# Nanobody mutations against an Spx/MgsR family protein

The target is an Spx/MgsR family RNA polymerase-binding regulatory protein from a Planctomycetota bacterium.

Target sequence: MEMFGYRQCGTCRKAQQWLREHGHEIAMKPIRDTPPTVSQLRSMLEYLGGNRKRLINTSSKDYRESGLKDRLSDLSDDALMRELRSNGNLIKRPFLLCDGGGTTGFKEDEWRELLGPLPS

Starting nanobody, numbered sequentially along the chain: QVQLVESGGGLVQAGGSLRLSCTASGYTHSFNAMAWYRQAPGKERELVAAINNVGRTKYADSVKGRFTISRDNTKNTVSLQMDSLKPEDTAVYYCNALLVIVAIRLREEFWGQGTQVTVSS

The two are predicted to dock like this:
């Protein structure tokens, strides 16, 4: 299980605390210095059901100033992944990968479903 | 198209051991959980063991301490080590995989064809 984020992000700290409370002690990978790989970004896009906007930090100044919003429909998935890797501020955080799944942003219901399902 | 293929079943004497294996194909990522179920003639299918994406396990009471589930996500494989086998363990054993994509609220289960385990006295 890997979580990418930013130490000054309140939501990322909240998510890390939530993981500790649910028995998962993991280090947060600094998303700007060690962004997810292209392979990890591709996997996350699949886990997001193809929703590219959930992969992107759309509230960021970098998103507005890069022109990515206007170019998004013209970019291939590979071109998008390379742009996200070149500037980790563009990647939605917290960014959580585990075996068999992943999600972006901290939504407690999603994180419970992701980390706990067992067949009944 | 996801396919689960079980192997390792067979005939064994009581007190013996078997190792079941199940490999998934047609999906390039790990599943959220994998499990073994079994069905004896005239009985309902029951959960034997499960393991999820964070390593949490669950066992039927009747197999605790005798069976061990494990997974190898690099090969998309789940295994069931069955020790101290009893005639009551005789059943068809089925592999199960659970896919969850939380962003679109997708929950899907896949099943193998089953492998026969027969434990003789």
């Amino acid at each position: 299980m890997e979580m990418f984020g930013y130490r000054q992000c309140g939501t990322c700290r909240k998510a890390q605390q939530w993981l500790r409370e649910h028995g998962h002690e993991i280090a947060m990978k600094p998303i700007r210095d060690t962004p997810p790989t292209v392979s990890q970004l591709r996997s996350m896009l699949e886990y997001l059901g193809g929703n590219r906007k959930r992969l992107i930090n759309t509230s960021s100044k970098d998103y507005r100033e890069s022109g990515l919003k206007d170019r998004l429909s013209d970019l291939s998935d590979d071109a998008l992944m390379r742009e996200l890797r070149s500037n980790g501020n563009l990647i939605k955080r917290p960014f959580l990968l585990c075996d068999g799944g992943g999600t972006t942003g901290f939504k407690e219901d999603e994180w419970r479903e992701l980390l706990g399902p067992l067949p009944s | 198209q996801v396919q689960l293929v079980e192997s390792g079943g067979g005939l064994v004497q009581a007190g013996g051991s078997l190792r079941l294996s199940c490999t998934a194909s047609g999906y390039t990522h790990s599943f959220n959980a994998m499990a073994w179920y079994r069905q004896a003639p005239g009985k309902e299918r029951e959960l034997v063991a499960a393991i999820n994406n964070v390593g949490r396990t669950k066992y039927a009471d009747s197999v605790k301490g005798r069976f061990t589930i494990s997974r190898d996500n690099t090969k998309n494989t789940v295994s069931l080590q069955m020790d101290s086998l009893k005639p009551e363990d005789t059943a068809v054993y089925y592999c199960n995989a659970l896919l969850v994509i939380v962003a679109i609220r997708l929950r899907e289960e896949f099943w193998g064809q089953g492998t026969q385990v027969t434990v003789s006295s």

All structures and outcomes described here were computed, and none was measured.

## Design 1: H29F

H29F replaced a CDR1 histidine that lay against target Ser43, Glu46 and Tyr47 and hydrogen-bonded to Glu46. Predicted binding was reduced, and the starting nanobody remained the template. The variant could not be placed reliably, but phenylalanine cannot make that hydrogen bond, which may explain the loss.

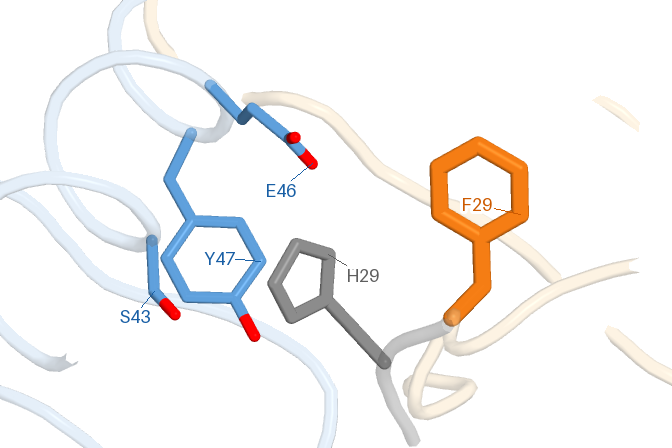
H29F laid onto the earlier pose near target Ser43, Glu46 and Tyr47, with the old side chain gray, the new one orange and target residues blue. In every panel, a dashed line is a polar contact in that particular model; a bond that most other predictions lack is treated as absent in the text.

## Design 2: F31T and A35W

In CDR1, F31T changed a residue that grazed target Asp99 and Gly100, and A35W one that rested against target Pro119. Computed binding went down sharply, so both were dropped. No dependable pose emerged. Tryptophan may have been too bulky beside the proline, or losing Phe31 may have unsettled the nanobody's loop.

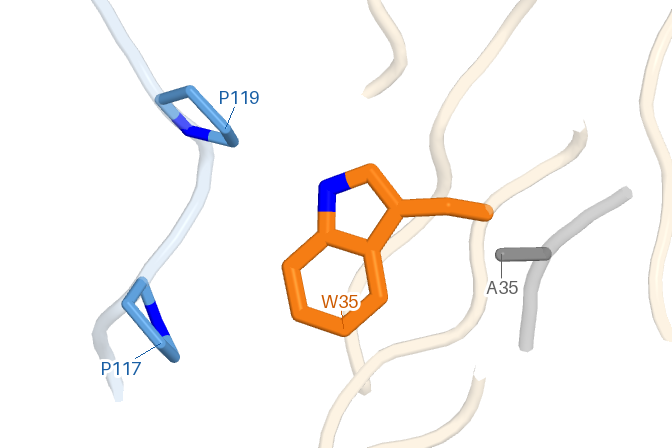
A35W with target Pro117 and Pro119.

## Design 3: A50P

A50P altered a CDR2 alanine that also touched target Pro119. Predicted binding was essentially unchanged, and the template kept alanine. The proline reached both Leu118 and Pro119 in the target's C-terminal tail, while nanobody Ala33 and Asn52 picked up tail contacts too. A compact nonpolar ring apparently fitted here, though the added contacts brought no advantage.

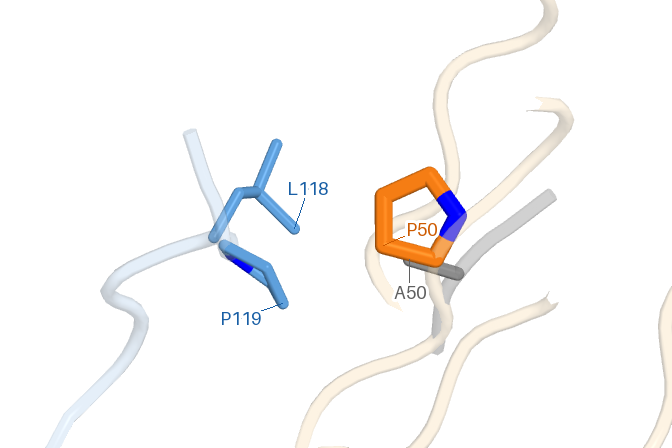
A50P with target Leu118 and Pro119.

## Design 4: I101F

I101F exchanged a CDR3 isoleucine that leaned on target Tyr47. Computed binding went up substantially, and this design became the template. Phe101 covered target Glu46 as well as Tyr47, and nanobody Val102 gained a contact with target Thr103. The broad aromatic ring probably suited the tyrosine and the neighboring helix surface better than a branched chain did.

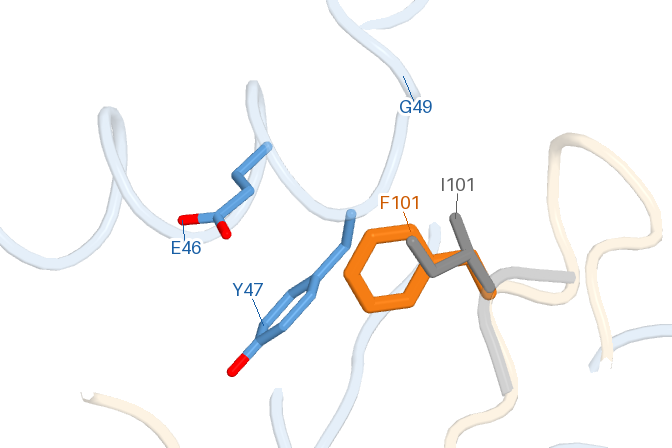
I101F with target Glu46, Tyr47 and Gly49.

## Design 5: V54I and F101H

V54I lengthened a CDR2 valine touching target His24, while F101H replaced the ring lying on target Glu46 and Tyr47. Predicted binding was greatly reduced, and neither was kept. Ile54 extended to target Leu115 and Gly116, but His101 held no stable contact. The smaller, more polar ring was the likelier cause, although the pairing left that unproven.

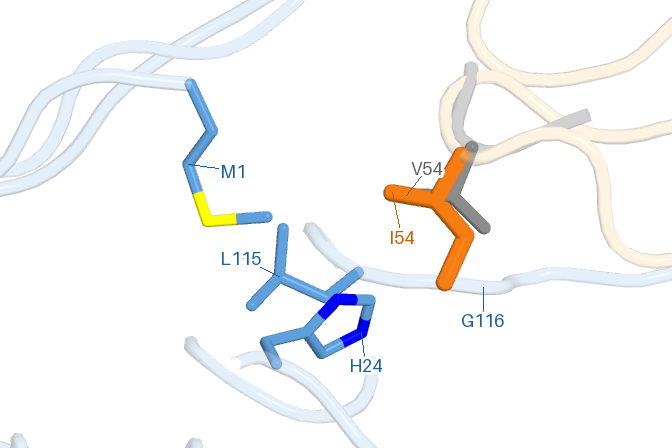
V54I with target Met1, His24, Leu115 and Gly116.

## Design 6: Y27D and V102I

Y27D changed a CDR1 tyrosine that brushed target Glu46 and Tyr47. V102I enlarged a CDR3 valine set against target Thr103, Glu110, Glu113 and Leu114. Computed binding fell steeply, leaving the template as it was. The pose was too uncertain to interpret. Aspartate could have been repelled by Glu46, and isoleucine could have crowded the valine's site.

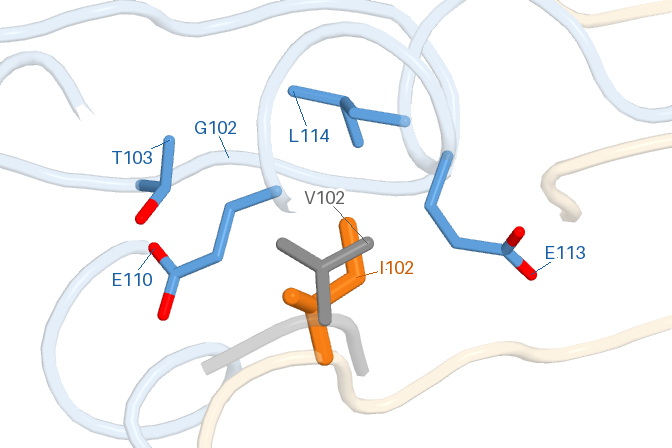
V102I with target Thr103, Glu110, Glu113 and Leu114.

## Design 7: N52M and F101S

N52M replaced a CDR2 asparagine touching target Leu118, and F101S removed the ring beside target Glu46 and Tyr47. Again, predicted binding was heavily reduced, and the pair was discarded. There was no trustworthy pose. Serine would leave most of the ring's surface uncovered, but the longer methionine may also have fitted poorly against the tail.

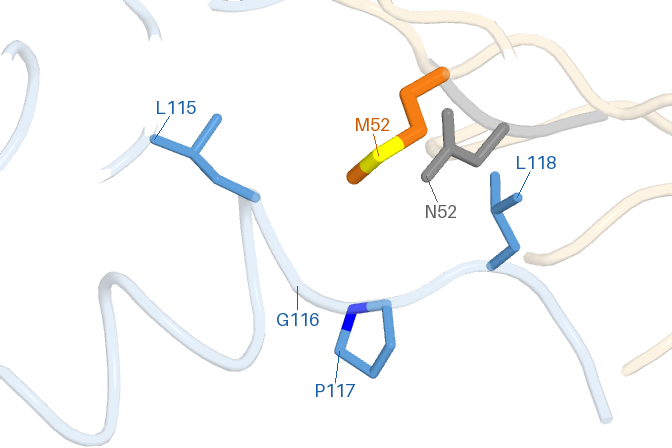
N52M with target Leu115, Gly116, Pro117 and Leu118.

## Design 8: F101L and A103I

Within CDR3, F101L changed the residue on target Glu46 and Tyr47, and A103I the alanine against target Leu48. Computed binding went down, so the template stood. Leu101 retained Tyr47 but lost Glu46, and Ile103 added target Glu110. Nanobody Val102 and Ile104 each gave up a contact, suggesting that the smaller residue at 101, the larger one at 103, or both had shifted the loop.

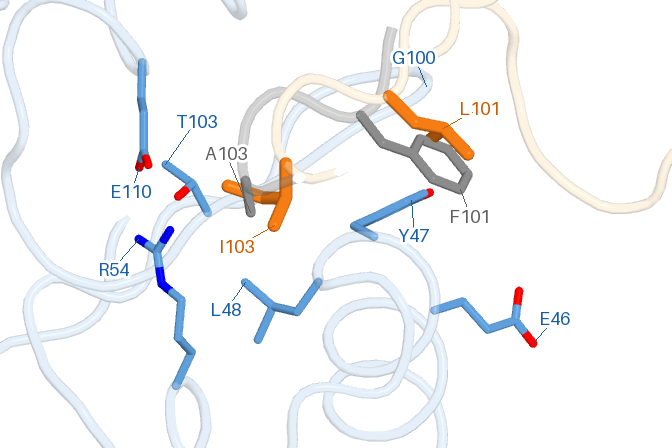
A103I and F101L with target Glu46, Tyr47, Leu48 and Glu110.

## Design 9: A33V and V54L

A33V enlarged a CDR1 alanine touching target Pro119, and V54L the CDR2 valine on target His24. Predicted binding was improved, and both entered the template. Val33 only skimmed the tail, whereas Leu54 now lay against target Met1 and Leu115. Nanobody Asn52 gained a hydrogen bond to the Leu115 backbone, and framework Leu47 met target Pro119. Leucine's reach into a nonpolar patch was a plausible reason, though neither mutation was tested alone.

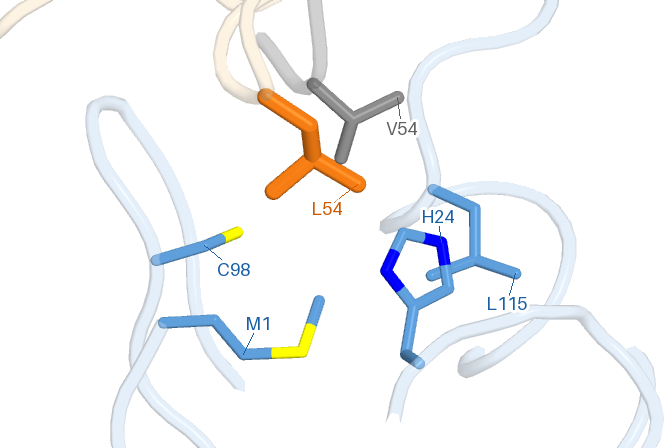
V54L with target Met1, His24, Cys98 and Leu115.

## Design 10: V102I

V102I, now alone, added a carbon to the valine against target Thr103, Glu110, Glu113 and Leu114. Computed binding dropped a long way, and valine stayed. Ile102 kept the helix contacts but lost Thr103, and neighboring Phe101 came away from target Glu46 and Tyr47. The extra bulk seemed to displace CDR3, which could also account for design 6.

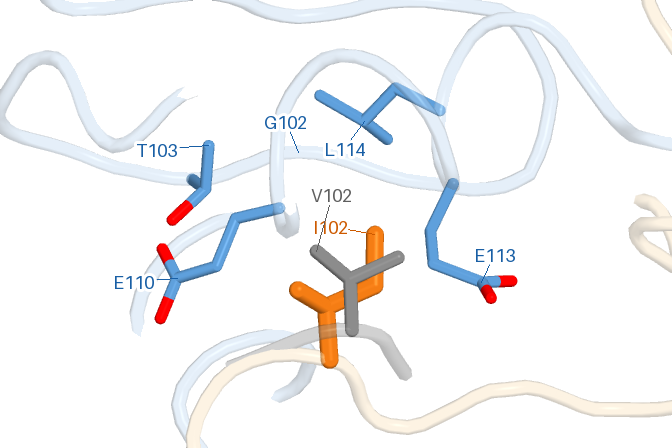
V102I with target Thr103, Glu110, Glu113 and Leu114.

## Design 11: R56S and V100I

R56S shortened a CDR2 arginine at the margin of target Leu118, and V100I lengthened a CDR3 valine on target Glu113. Predicted binding was reduced, and the pair was set aside. Both new residues touched what their predecessors had, so the local contacts explained little. Elsewhere, nanobody Leu47 left target Pro119, and Asn52 lost its bond to the target's Leu115 backbone.

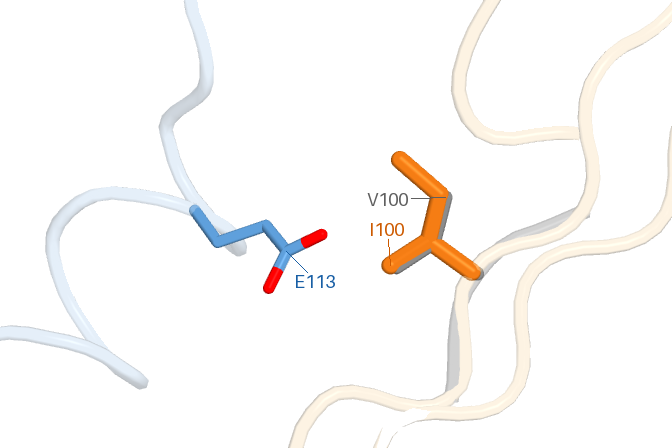
V100I with target Glu113.

## Design 12: N53R and R56S

N53R replaced a CDR2 asparagine that touched target Asp99 and hydrogen-bonded to its backbone. R56S again trimmed the arginine near target Leu118. Computed binding went up, making this the new template.

Arg53 lay along target Cys98 and Leu115, hydrogen-bonded to the backbones of Asp99 and Leu114, and formed a main-chain bond with Leu115. Nanobody His29 moved from target Glu46 and Tyr47 to Asp99 and Gly100, while Ser56 stayed peripheral. Arginine's length and hydrogen-bond donors offered the more likely explanation, but its effect was not isolated.

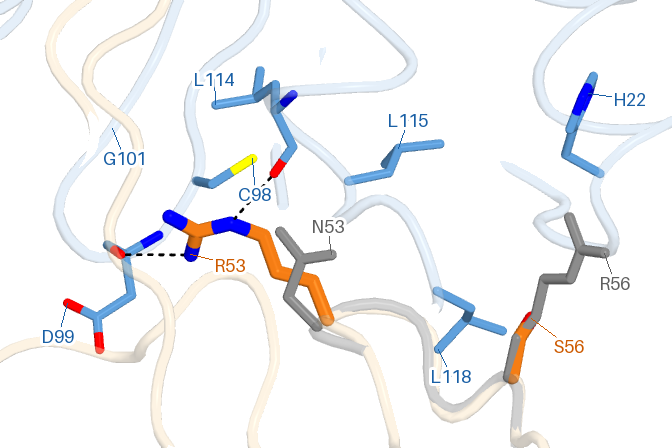
N53R and R56S, with the old binder laid onto the new pose, near target Cys98, Asp99, Leu114, Leu115 and Leu118.

## Design 13: S30N and N32I

In CDR1, S30N changed a serine that hydrogen-bonded to target Asp99 through both side chain and backbone. N32I replaced an asparagine bonded to the backbones of target Glu113 and Leu114. Predicted binding was reduced, and neither was adopted. Asn30 lost the backbone bond, Ile32 offered only nonpolar contact with target Leu114 and Gly116, and nanobody His29 left Asp99. The new packing probably could not repay the lost hydrogen bonds.

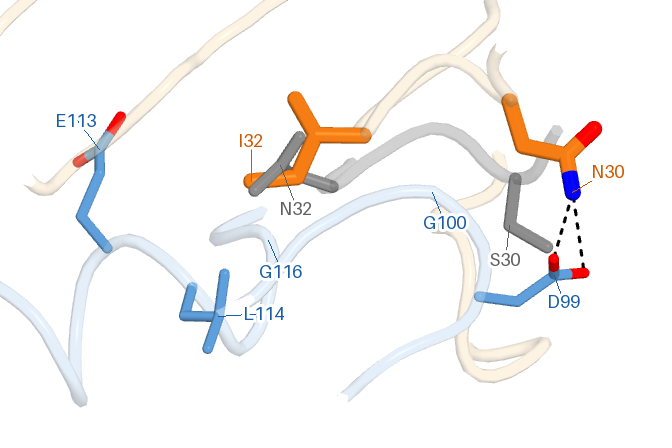
N32I and S30N with target Asp99, Glu113, Leu114 and Gly116.

## Design 14: Y27F and T28Y

Y27F and T28Y altered CDR1 residues that lightly touched target Gly100 and Asp99, respectively. Computed binding went down, and the template was retained. Phe27 had no persistent contact, and Tyr28 remained marginal beside Asp99. These small differences did not explain the result.

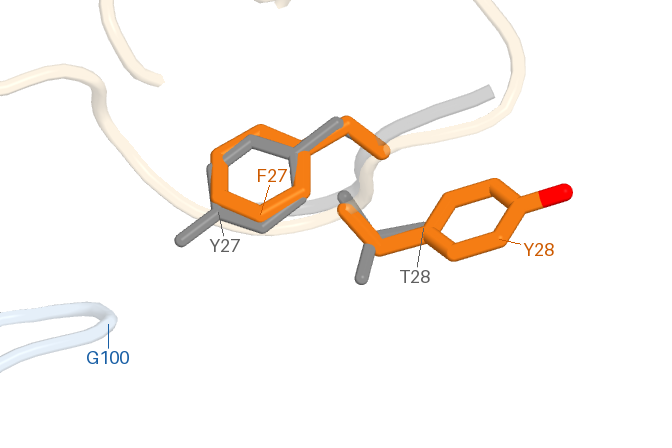
T28Y and Y27F with target Gly100.

## Design 15: V33A and A50E

V33A shrank the CDR1 valine, by now resting on target Gly116 and Pro117, and A50E put a charge where CDR2 met target Pro119. With predicted binding reduced, both were rejected. Ala33 scarcely reached Pro117, Glu50 contacted Pro117 instead of Pro119, and nanobody Leu47 lost Pro119. The largely nonpolar tail seemed to have shifted, perhaps in response to the carboxylate or the space left by valine.

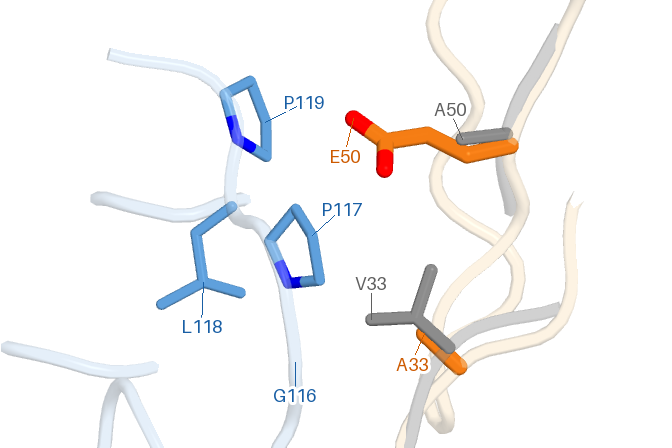
V33A and A50E with target Gly116, Pro117, Leu118 and Pro119.

## Design 16: K58Y and V100I

K58Y replaced a CDR2 lysine that ran along target Leu118, Pro119 and Ser120, hydrogen-bonding to the last two backbones. V100I enlarged the CDR3 valine, now only grazing target Glu113. Predicted binding was improved, and the template took both.

Tyr58 contacted just Pro119, while Ile100 bridged target Glu113 and Pro117. Aromatic rings pack well against proline, which may have outweighed the lost bonds. V100I had also appeared in design 11, so either tyrosine supplied the gain or isoleucine's value depended on its surroundings.

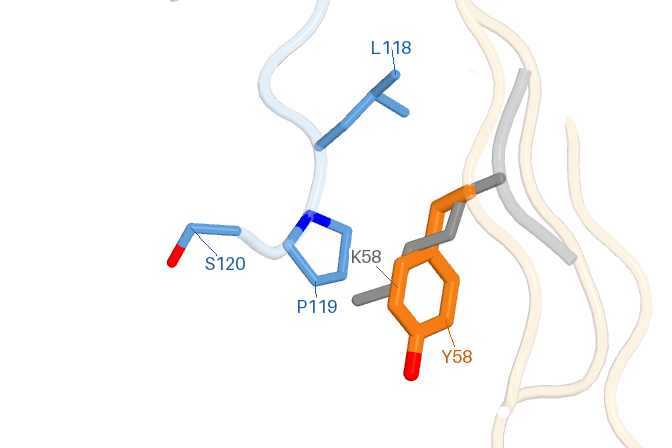
K58Y with target Leu118, Pro119 and Ser120.

## Design 17: T57D

T57D changed a CDR2 threonine on the fringe of target Leu118. Computed binding stayed about level, and threonine was kept. Asp57 was equally peripheral, so its charge was probably accommodated by solvent.

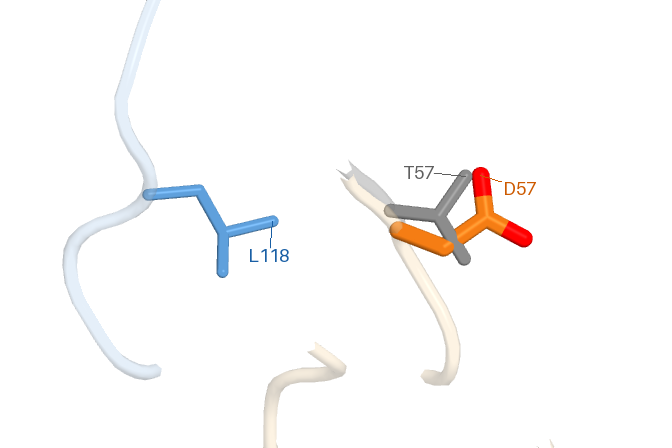
T57D with target Leu118.

## Design 18: V102T

V102T introduced a hydroxyl into the CDR3 residue against target Glu110, Glu113 and Leu114. Predicted binding was effectively unchanged, so valine remained. Thr102 made only glancing contact with Glu113. Since threonine matches valine in size and shape, avoiding extra bulk may have mattered more here than close nonpolar contact.

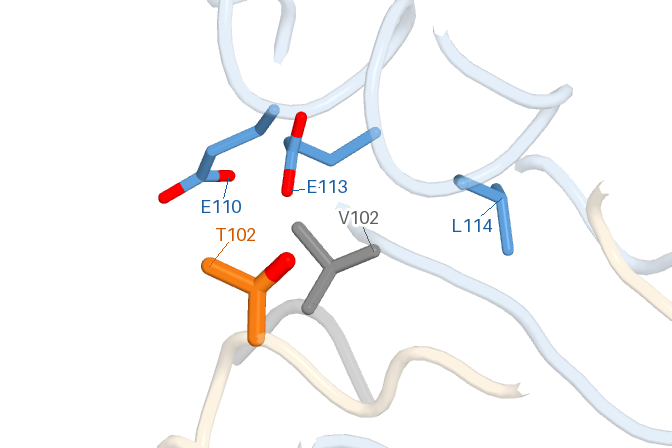
V102T with target Glu110, Glu113 and Leu114.

## What the target wants from a binder

Design 16 was the best overall, with a confidently modelled interface and much better predicted binding than the start. It carried A33V, N53R, V54L, R56S, K58Y, V100I and I101F.

Final sequence: QVQLVESGGGLVQAGGSLRLSCTASGYTHSFNVMAWYRQAPGKERELVAAINRLGSTYYADSVKGRFTISRDNTKNTVSLQMDSLKPEDTAVYYCNALLIFVAIRLREEFWGQGTQVTVSS

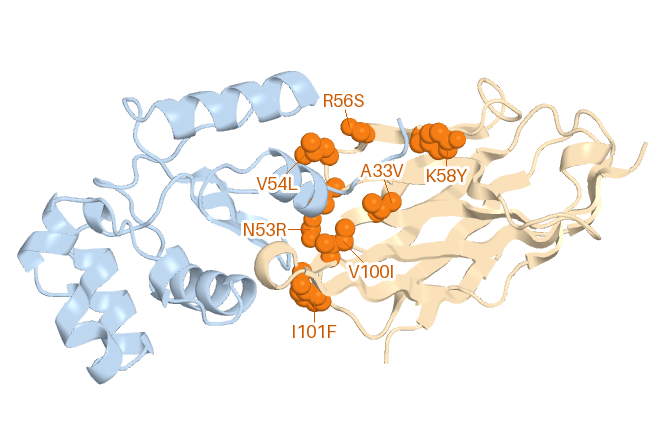
The whole final complex, with the target pale blue, the nanobody pale orange and side chains that differ from the start as orange spheres.

The predictions favored hydrogen-bonding side chains around target Asp99 and the exposed backbone from Glu113 to Gly116. Nanobody His29, Ser30, Asn32, Asn52 and Arg53 supplied these, and Arg107 added a salt bridge to target Glu113. For nonpolar surfaces, they favored nanobody Leu54 against target Met1, His24 and Leu115, Val33 and Ile100 against target Pro117, and Leu47 and Tyr58 against target Pro119. Several of these arrived in pairs, leaving their individual contributions uncertain.

In CDR3, the predictions favored a valine-sized residue at 102, and alanine persisted at 103 against target Leu48. Phenylalanine at 101 gave the clearest single gain, although its contact with target Tyr47 was no longer evident in the final model.

The clearest things to avoid were isoleucine at nanobody position 102 and, in the starting pose, phenylalanine at 29. Paired mutations also argued, less firmly, against replacing Phe101 with smaller residues, making Asn32 or Asn52 nonpolar, and putting great bulk at 35 or an acid at 50 beside the target's tail.